Reshaping a minibinder against a YCII-related protein

Our target is a YCII-related domain-containing protein, and the sequence shown may be just one domain of it. The site we are looking at combines a patch of beta strands, a neighboring helix and several loops.

Target sequence: MRVMVMVKATPSSEAGAMPDGQLLADMGRYNEELVKAGVMLAGEGLHPSSRGVRVRFSGSTRTVTDGPFTETHELVAGFWLWQVRSMEEAIEWVRRCPNPMPEDSEIEIRPVFEAEDFGPEFTPELREQEERLRQTLASRG

Starting binder: PSYAEYLFTMARIAARPWSEPDGPELRRLWEEVVEALSAGDRERAERVLEELLAALERAERRQ

In silico complex, binder last:
């Protein structure tokens, strides 16, 4: 199963604080362990929400709003995409993660949709189209 | 560079194999960022991380 693993933002990450060298070294070793285990598919850090933009859809209207955004714990500072056997395996990997922030923080694990998660509205034709697209993107990586 | 760029740059480096000389260069620059932060040398850490991100972008375009 695939999971999106989201490091939630904190006041430090939103303010553009700088991590200490020990934390950076620990995170580097952790990421190498993820790759060695065949778990990591991708991993990226994001700019603070002050660098972000939202586009709101309302009828035919498209409204652009610049960051920063409120509700910091709902914002994402960085993420991984993992290939794991189960949610339990994902939780165990996250338990081993150094705290990525200089304060209390949270990592959210969310399963990625697989074909079996869609209802009857997701026809066999649409499932095949989605699978072909995934194969194309994977071959580029 | 942002807090998350520091934290996740190694994830980007580690996420795939790199051809030579990119792999060793990316890891060397990463180690220099770690060393600069450990020494409290903020200006060097920022400069080297910018160099690392540029090198990573170039390496990504070659693949």
């Amino acid at each position: 199963m695939r999971v999106m693993v989201m490091v939630k933002a904190t006041p430090s990450s939103e303010a553009g604080a700088m991590p200490d060298g020990q934390l950076l070294a620990d995170m580097g070793r952790y990421n190498e362990e993820l790759v060695k285990a065949g778990v990591m598919l991708a991993g990226e850090g994001l700019h603070p929400s002050s660098r972000g933009v939202r586009v709101r859809f309302s009828g035919s209207t498209r409204t652009v709003t610049d960051g920063p955004f409120t509700e910091t714990h709902e914002l994402v500072a960085g993420f991984w995409l993992w290939q794991v056997r189960s949610m339990e395996e994902a939780i165990e990997w996250v338990r081993r993660c150094p705290n990525p922030m200089p304060e209390d923080s949270e990592i959210e694990i969310r399963p990625v949709f697989e074909a079996e998660d869609f209802g009857p509205e997701f026809t066999p034709e649409l499932r095949e189209q989605e699978e072909r697209l995934r194969q194309t993107l994977a071959s580029r990586g | 560079p942002s807090y998350a760029e520091y934290l996740f740059t190694m994830a980007r480096i580690a996420a795939r194999p790199w051809s030579e000389p990119d792999g060793p260069e990316l890891r060397r620059l990463w180690e220099e960022v770690v060393e600069a932060l450990s020494a409290g040398d903020r200006e060097r850490a920022e400069r080297v991380l910018e160099e690392l991100l540029a090198a990573l972008e170039r390496a990504e375009r070659r693949q």

All the structures here are computed, and every gain or loss in binding is a prediction that no measurement has checked.

The binder has 63 residues in three helices. On its first helix, Tyr3 sits among target loops and Phe8 rests against the strands. The second and third helices reach the target around Met18, Leu24 and Glu32. We compare each mutant with the best design so far, which we call the parent.

We begin with R12Y, and predicted binding is weaker. The binder's Arg12, on the first helix, forms a salt bridge with the target's Glu44. Tyrosine has no positive charge to offer that carboxylate, which may be the cost, but the mutant cannot be placed reliably on the target. We keep arginine.

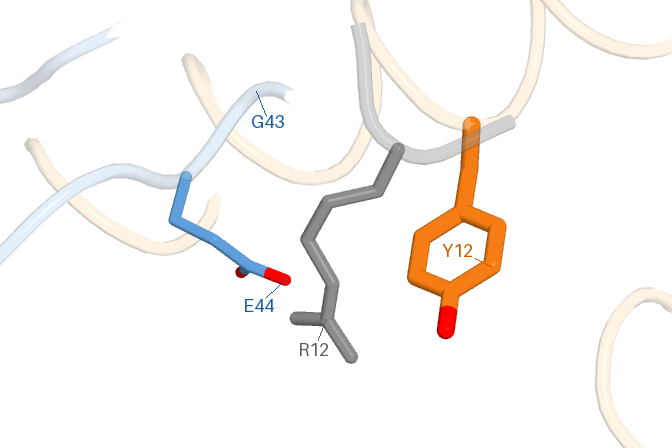
R12Y beside target Gly43 and Glu44, with the old side chain in gray, the new one in orange and target residues in blue. In every panel, a dashed line is a polar contact in that particular model; the description keeps to bonds found in a majority of the models.

L37I, on the second helix, is predicted to be neutral. Leucine here touches the target's Met18. Isoleucine keeps that contact and adds target Asp20, Gly21 and Leu24, while the binder's Glu46 loses touch with Met18. A longer list of neighbors need not mean a better fit, and the parent stays.

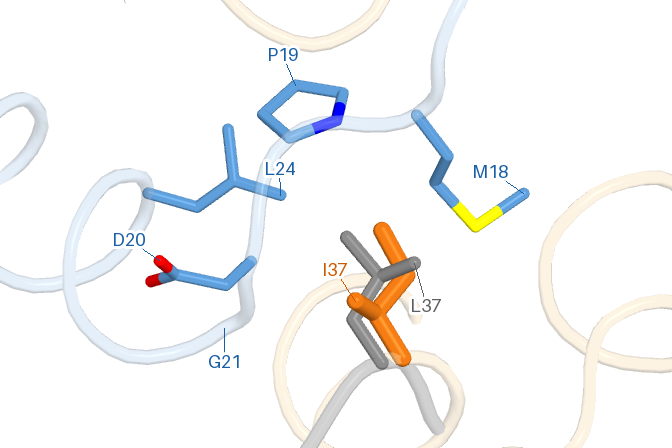
L37I with target Met18, Pro19, Asp20, Gly21 and Leu24.

With F8Y, predicted binding weakens. The binder's Phe8 lies against target Val7, Glu44, Gly45, Gly78, Phe79 and Trp80. Glycines have no side chain, so they can leave room for a ring to lie close to the backbone. Tyrosine adds only a hydroxyl, yet its binding pose is uncertain. Perhaps that polar group finds neither space nor a partner.

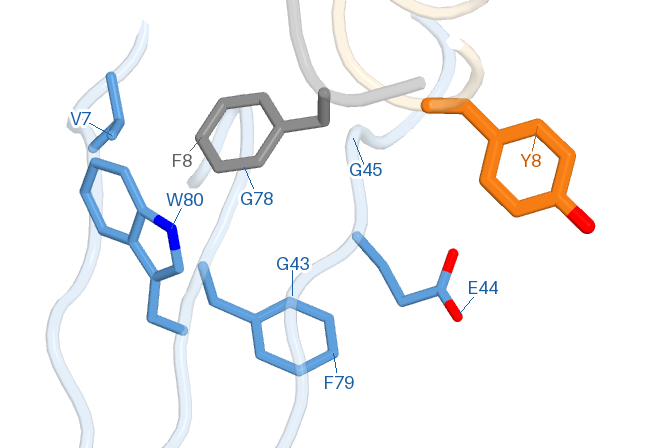
F8Y among target Val7, Gly43 to Gly45 and Gly78 to Trp80.

The combination of R12F, R16A and L37I is predicted to be deleterious. It removes the salt bridge to target Glu44, trims a binder loop residue with no lasting target contact, and repeats the isoleucine. No dependable pose emerges. Since L37I alone is neutral, suspicion falls on the arginine replacements, though we cannot separate them.

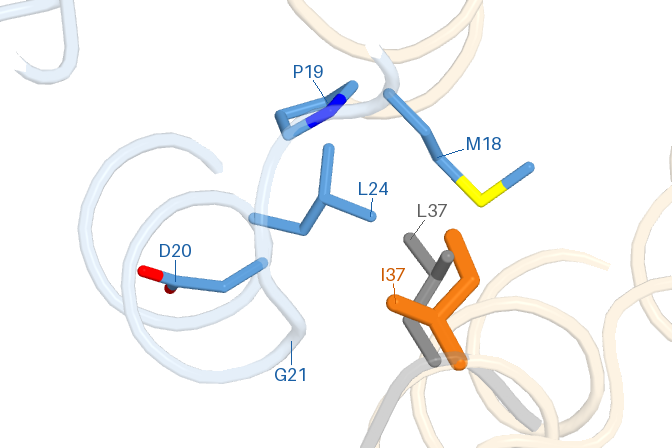
The L37I part of this mutant, with target Met18 to Gly21 and Leu24.

Next comes V33H, for which predicted binding is weaker. Val33, on the binder's second helix, only grazes the target's Leu24, so that contact explains little, and the mutant's placement is unclear. A larger, polar histidine might disturb the way the binder's own helices fit together. Valine stays.

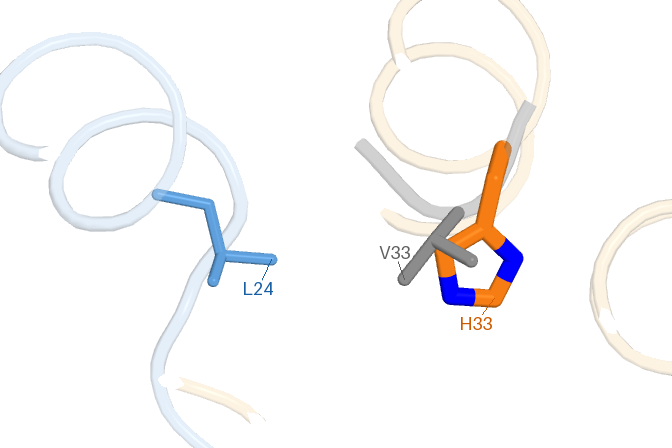
V33H near target Leu24.

Together, A4G and Y6F give stronger predicted binding. Both lie on the first helix. Ala4 rests on the target's Gly45, whereas glycine lightly brushes Gly45, Leu46 and Ala77. Phe6 keeps the tyrosine's partners, target Met18, Pro19 and Leu24, a greasy group with little obvious use for a hydroxyl.

Elsewhere, the binder's Phe8 gains target Gly43 and its Leu7 loses target Leu23. An unfavorable approach between binder Glu60 and target Glu44 also disappears. The helix may be settling a little differently, but we cannot credit either mutation alone. This mutant becomes the parent.

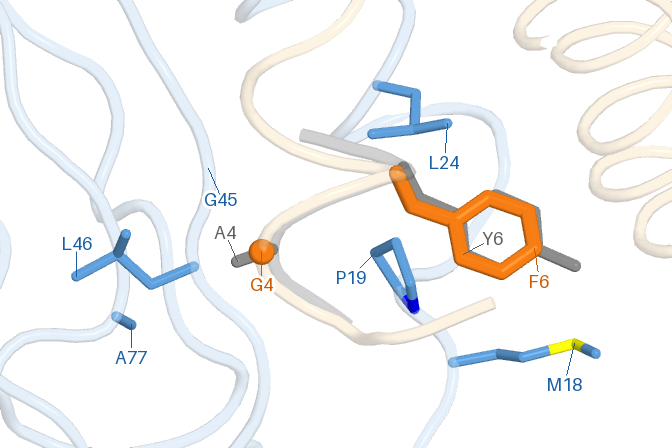
Y6F and A4G with target Met18, Pro19, Leu24, Gly45, Leu46 and Ala77.

F8L makes predicted binding much weaker. Leucine is still hydrophobic, but it lacks the broad, flat face that phenylalanine presents to the target's strands around Gly45 and Trp80. The mutant finds no convincing position on the target. We can infer that greasiness alone is not enough here, and we retain Phe8.

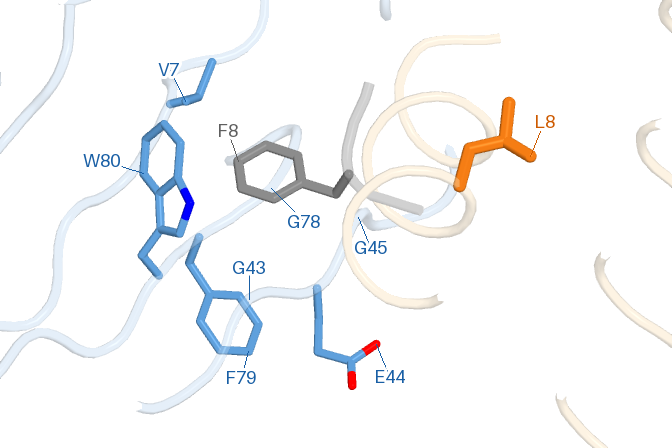
F8L, laid onto the parent's pose, with target Val7, Gly43 to Gly45 and Gly78 to Trp80.

Now take L37F, R42A and E46R, which together are predicted to be strongly deleterious. In the parent, all three binder positions touch the target's Met18, with Leu37 also reaching Pro19 and Leu24. The mutant enlarges one side chain, shortens another and reverses the charge of the third. Crowding or lost support around Met18 is plausible, but without a trustworthy pose we cannot assign blame. None is kept.

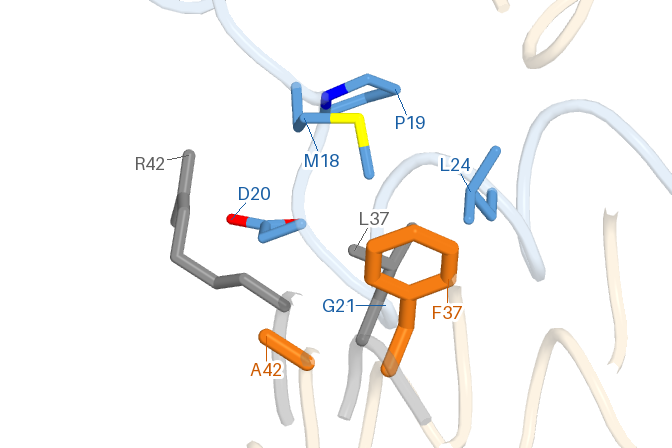
L37F and R42A with target Met18 to Gly21 and Leu24.

For W30R, predicted binding is weaker. Trp30, on the binder's second helix, covers target Leu24 and Gly28. Arginine gives up those contacts and forms a salt bridge with the target's Glu32, while the binder's Arg27 loses its own bridge to that residue. Despite a few new contacts along the first helix, we seem to have traded away a hydrophobic cover merely to exchange one salt bridge for another. Tryptophan remains.

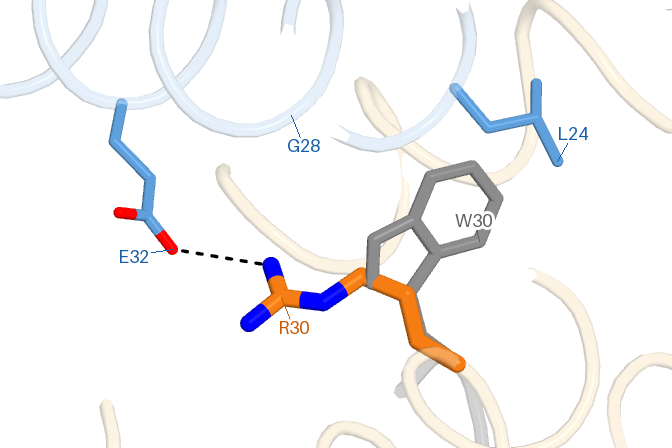
W30R with target Leu24, Gly28 and Glu32.

F8I also leaves predicted binding much weaker. Isoleucine branches close to the backbone and cannot spread across the target's strands as a ring does, and again the pose is unresolved. Taken with leucine and tyrosine, this suggests that the patch around target Gly45 and Trp80 suits a flat aromatic side chain without a polar tip.

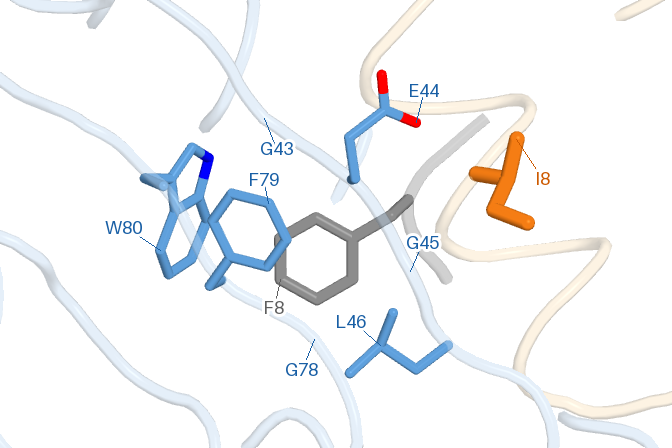
F8I with target Gly43 to Leu46 and Gly78 to Trp80.

A15L is predicted to be beneficial. At the end of the binder's first helix, Ala15 only just reaches target Met40, Leu41 and Ala42. Leucine settles against them and extends to Val35. Nearby, binder Ala11 gains target Asn31, and binder Ala14 gains target Glu32 and Val35. The longer side chain appears to fill a hydrophobic space that alanine leaves open, and we carry it forward.

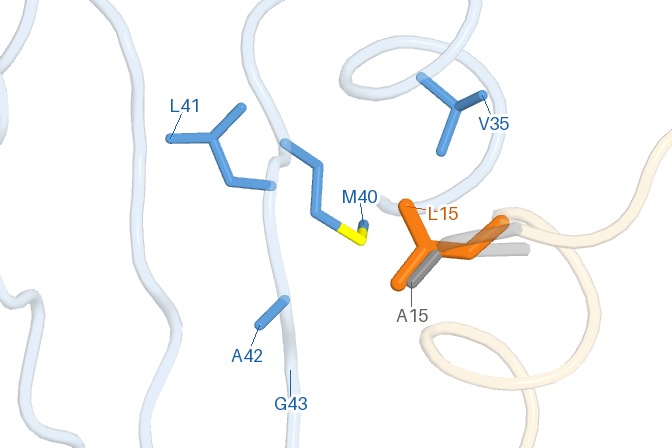
A15L with target Val35 and Met40 to Gly43.

When R12E is paired with R42I, predicted binding is much weaker. Glutamate puts a negative charge where the binder's Arg12 pairs with target Glu44, and isoleucine replaces a third-helix arginine that lies against target Met18. Repulsion is a reasonable guess, but the mutations come together and the complex is too uncertain to inspect. Both are dropped.

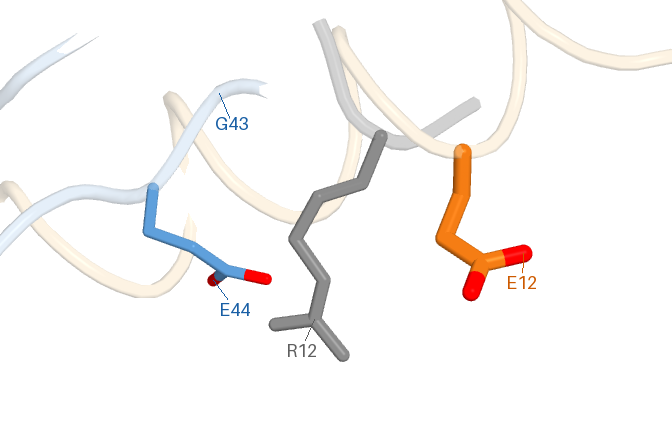
The R12E part of this mutant, beside target Gly43 and Glu44.

With L37A, predicted binding is stronger. The parent's leucine touches target Met18, Pro19 and Leu24, while alanine keeps only Met18. Meanwhile, the binder's Leu7 regains target Leu23. A smaller side chain may let the binder sit more comfortably against this loop. That would fit the neutral result with similarly sized isoleucine and the loss in the mutant containing phenylalanine, though those had different parents. Ala37 joins the parent.

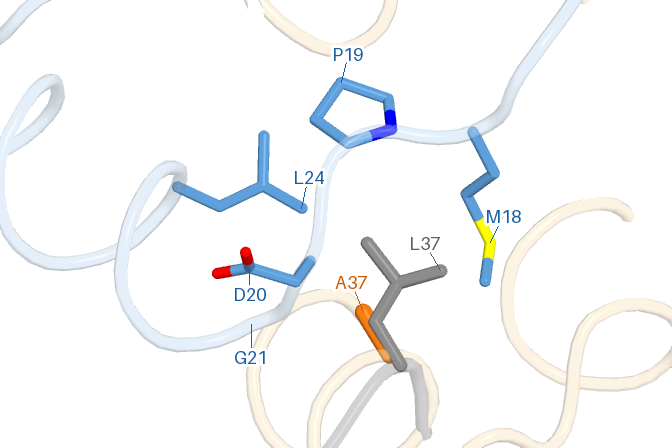
L37A with target Met18 to Gly21 and Leu24.

The trio E5M, I13V and W18S is predicted to be beneficial. On the first helix, Glu5 makes only glancing contact with target Gly45 and His47, whereas methionine lays its flexible, nonpolar chain against His47. Binder positions 13 and 18 have no persistent target contact before or after. Methionine thus offers the most visible explanation, but it is never tested alone.

The binder's Val34 also gains target Gly21, its Ala11 loses target Asn31, and its Arg12 lets go of target Glu44. That salt bridge is evidently dispensable in this model, so it may not be the whole story behind the earlier losses involving position 12. All three mutations go forward.

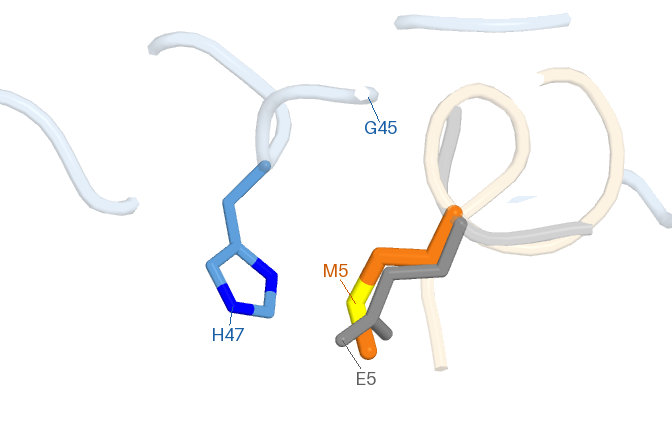
The E5M part of this mutant, with target Gly45 and His47.

E50F leaves predicted binding about the same. This position on the binder's third helix makes no sustained contact with the target as either glutamate or phenylalanine. The new ring seems to have nothing on the target to cover, and we keep the parent.

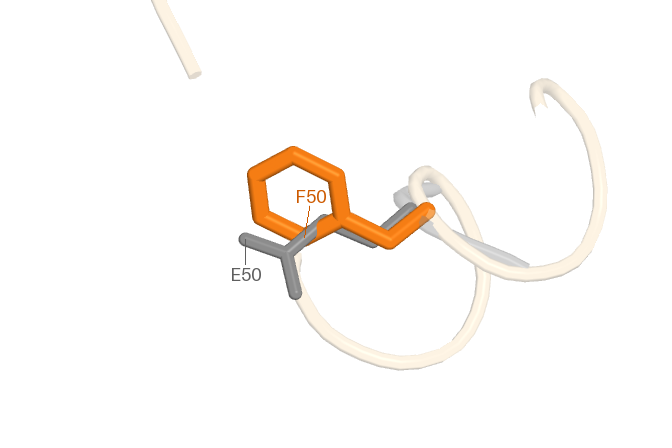
E50F, with no target residue close enough to be drawn.

G23P is predicted to be deleterious. Neither residue engages the target from this spot on the binder's second helix. However, binder Leu7 exchanges target Met27 for Pro19, and binder Arg12 touches target Glu44 again. Proline restricts the backbone and may shift the helices, although the contacts do not settle the cause. Glycine stays.

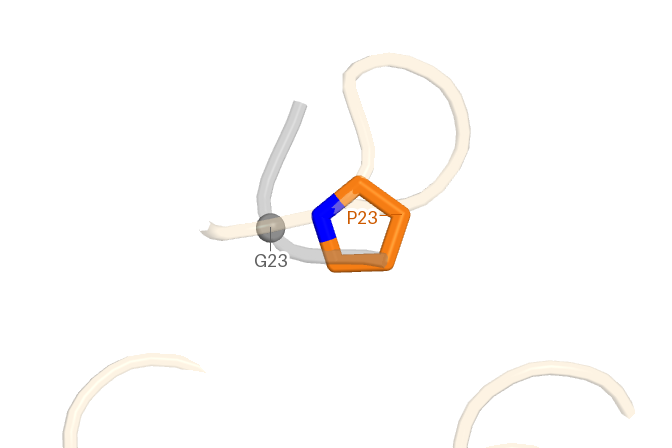
G23P, with no target residue near enough to be shown.

The best design overall therefore carries A4G, E5M, Y6F, I13V, A15L, W18S and L37A. Its predicted binding is much stronger than that of the starting binder, and its interface is modelled with confidence.

Final binder: PSYGMFLFTMARVALRPSSEPDGPELRRLWEEVVEAASAGDRERAERVLEELLAALERAERRQ

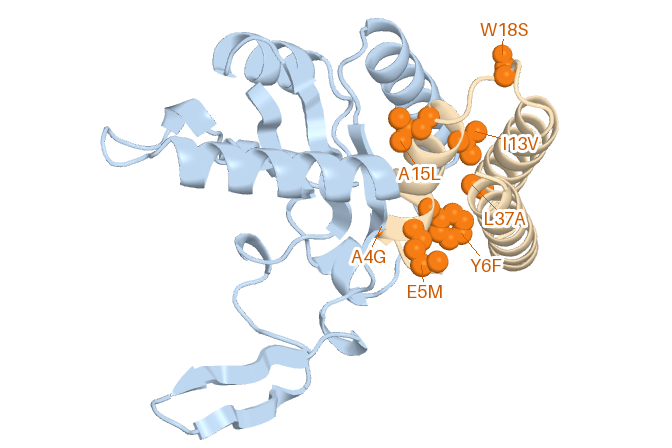
The whole final complex, with the target in pale blue, the binder in pale orange and side chains that differ from the start as orange spheres.

So what does this target want? The predictions favor a largely nonpolar first helix, with phenylalanine at binder position 8 against the strands and leucine at 15 against target Val35 and Met40 to Ala42. Binder Tyr3 stays among the loops, hydrogen bonding to the backbone of target Pro100, and Leu7 meets target Leu23 and Met27, though neither is varied here. Gly4, Met5 and Phe6 in the binder are favored too, each as part of a combination.

On the second helix, the predictions favor tryptophan at 30 over target Leu24, valine at 33 and a small alanine at 37 beside target Met18. Binder Arg27 supplies a salt bridge to target Glu32, and Arg42 lies against Met18 while hydrogen bonding to the backbone of target Gly16.

They argue against tyrosine or branched aliphatic residues at binder position 8, arginine at 30, histidine at 33 and proline at 23. Replacing Arg12 or Arg42 calls for caution, since every mutant that does so has weaker predicted binding. Above all, the models favor side chains sized to the target's hydrophobic patches, with more bulk where there appears to be room and less beside the Met18 loop.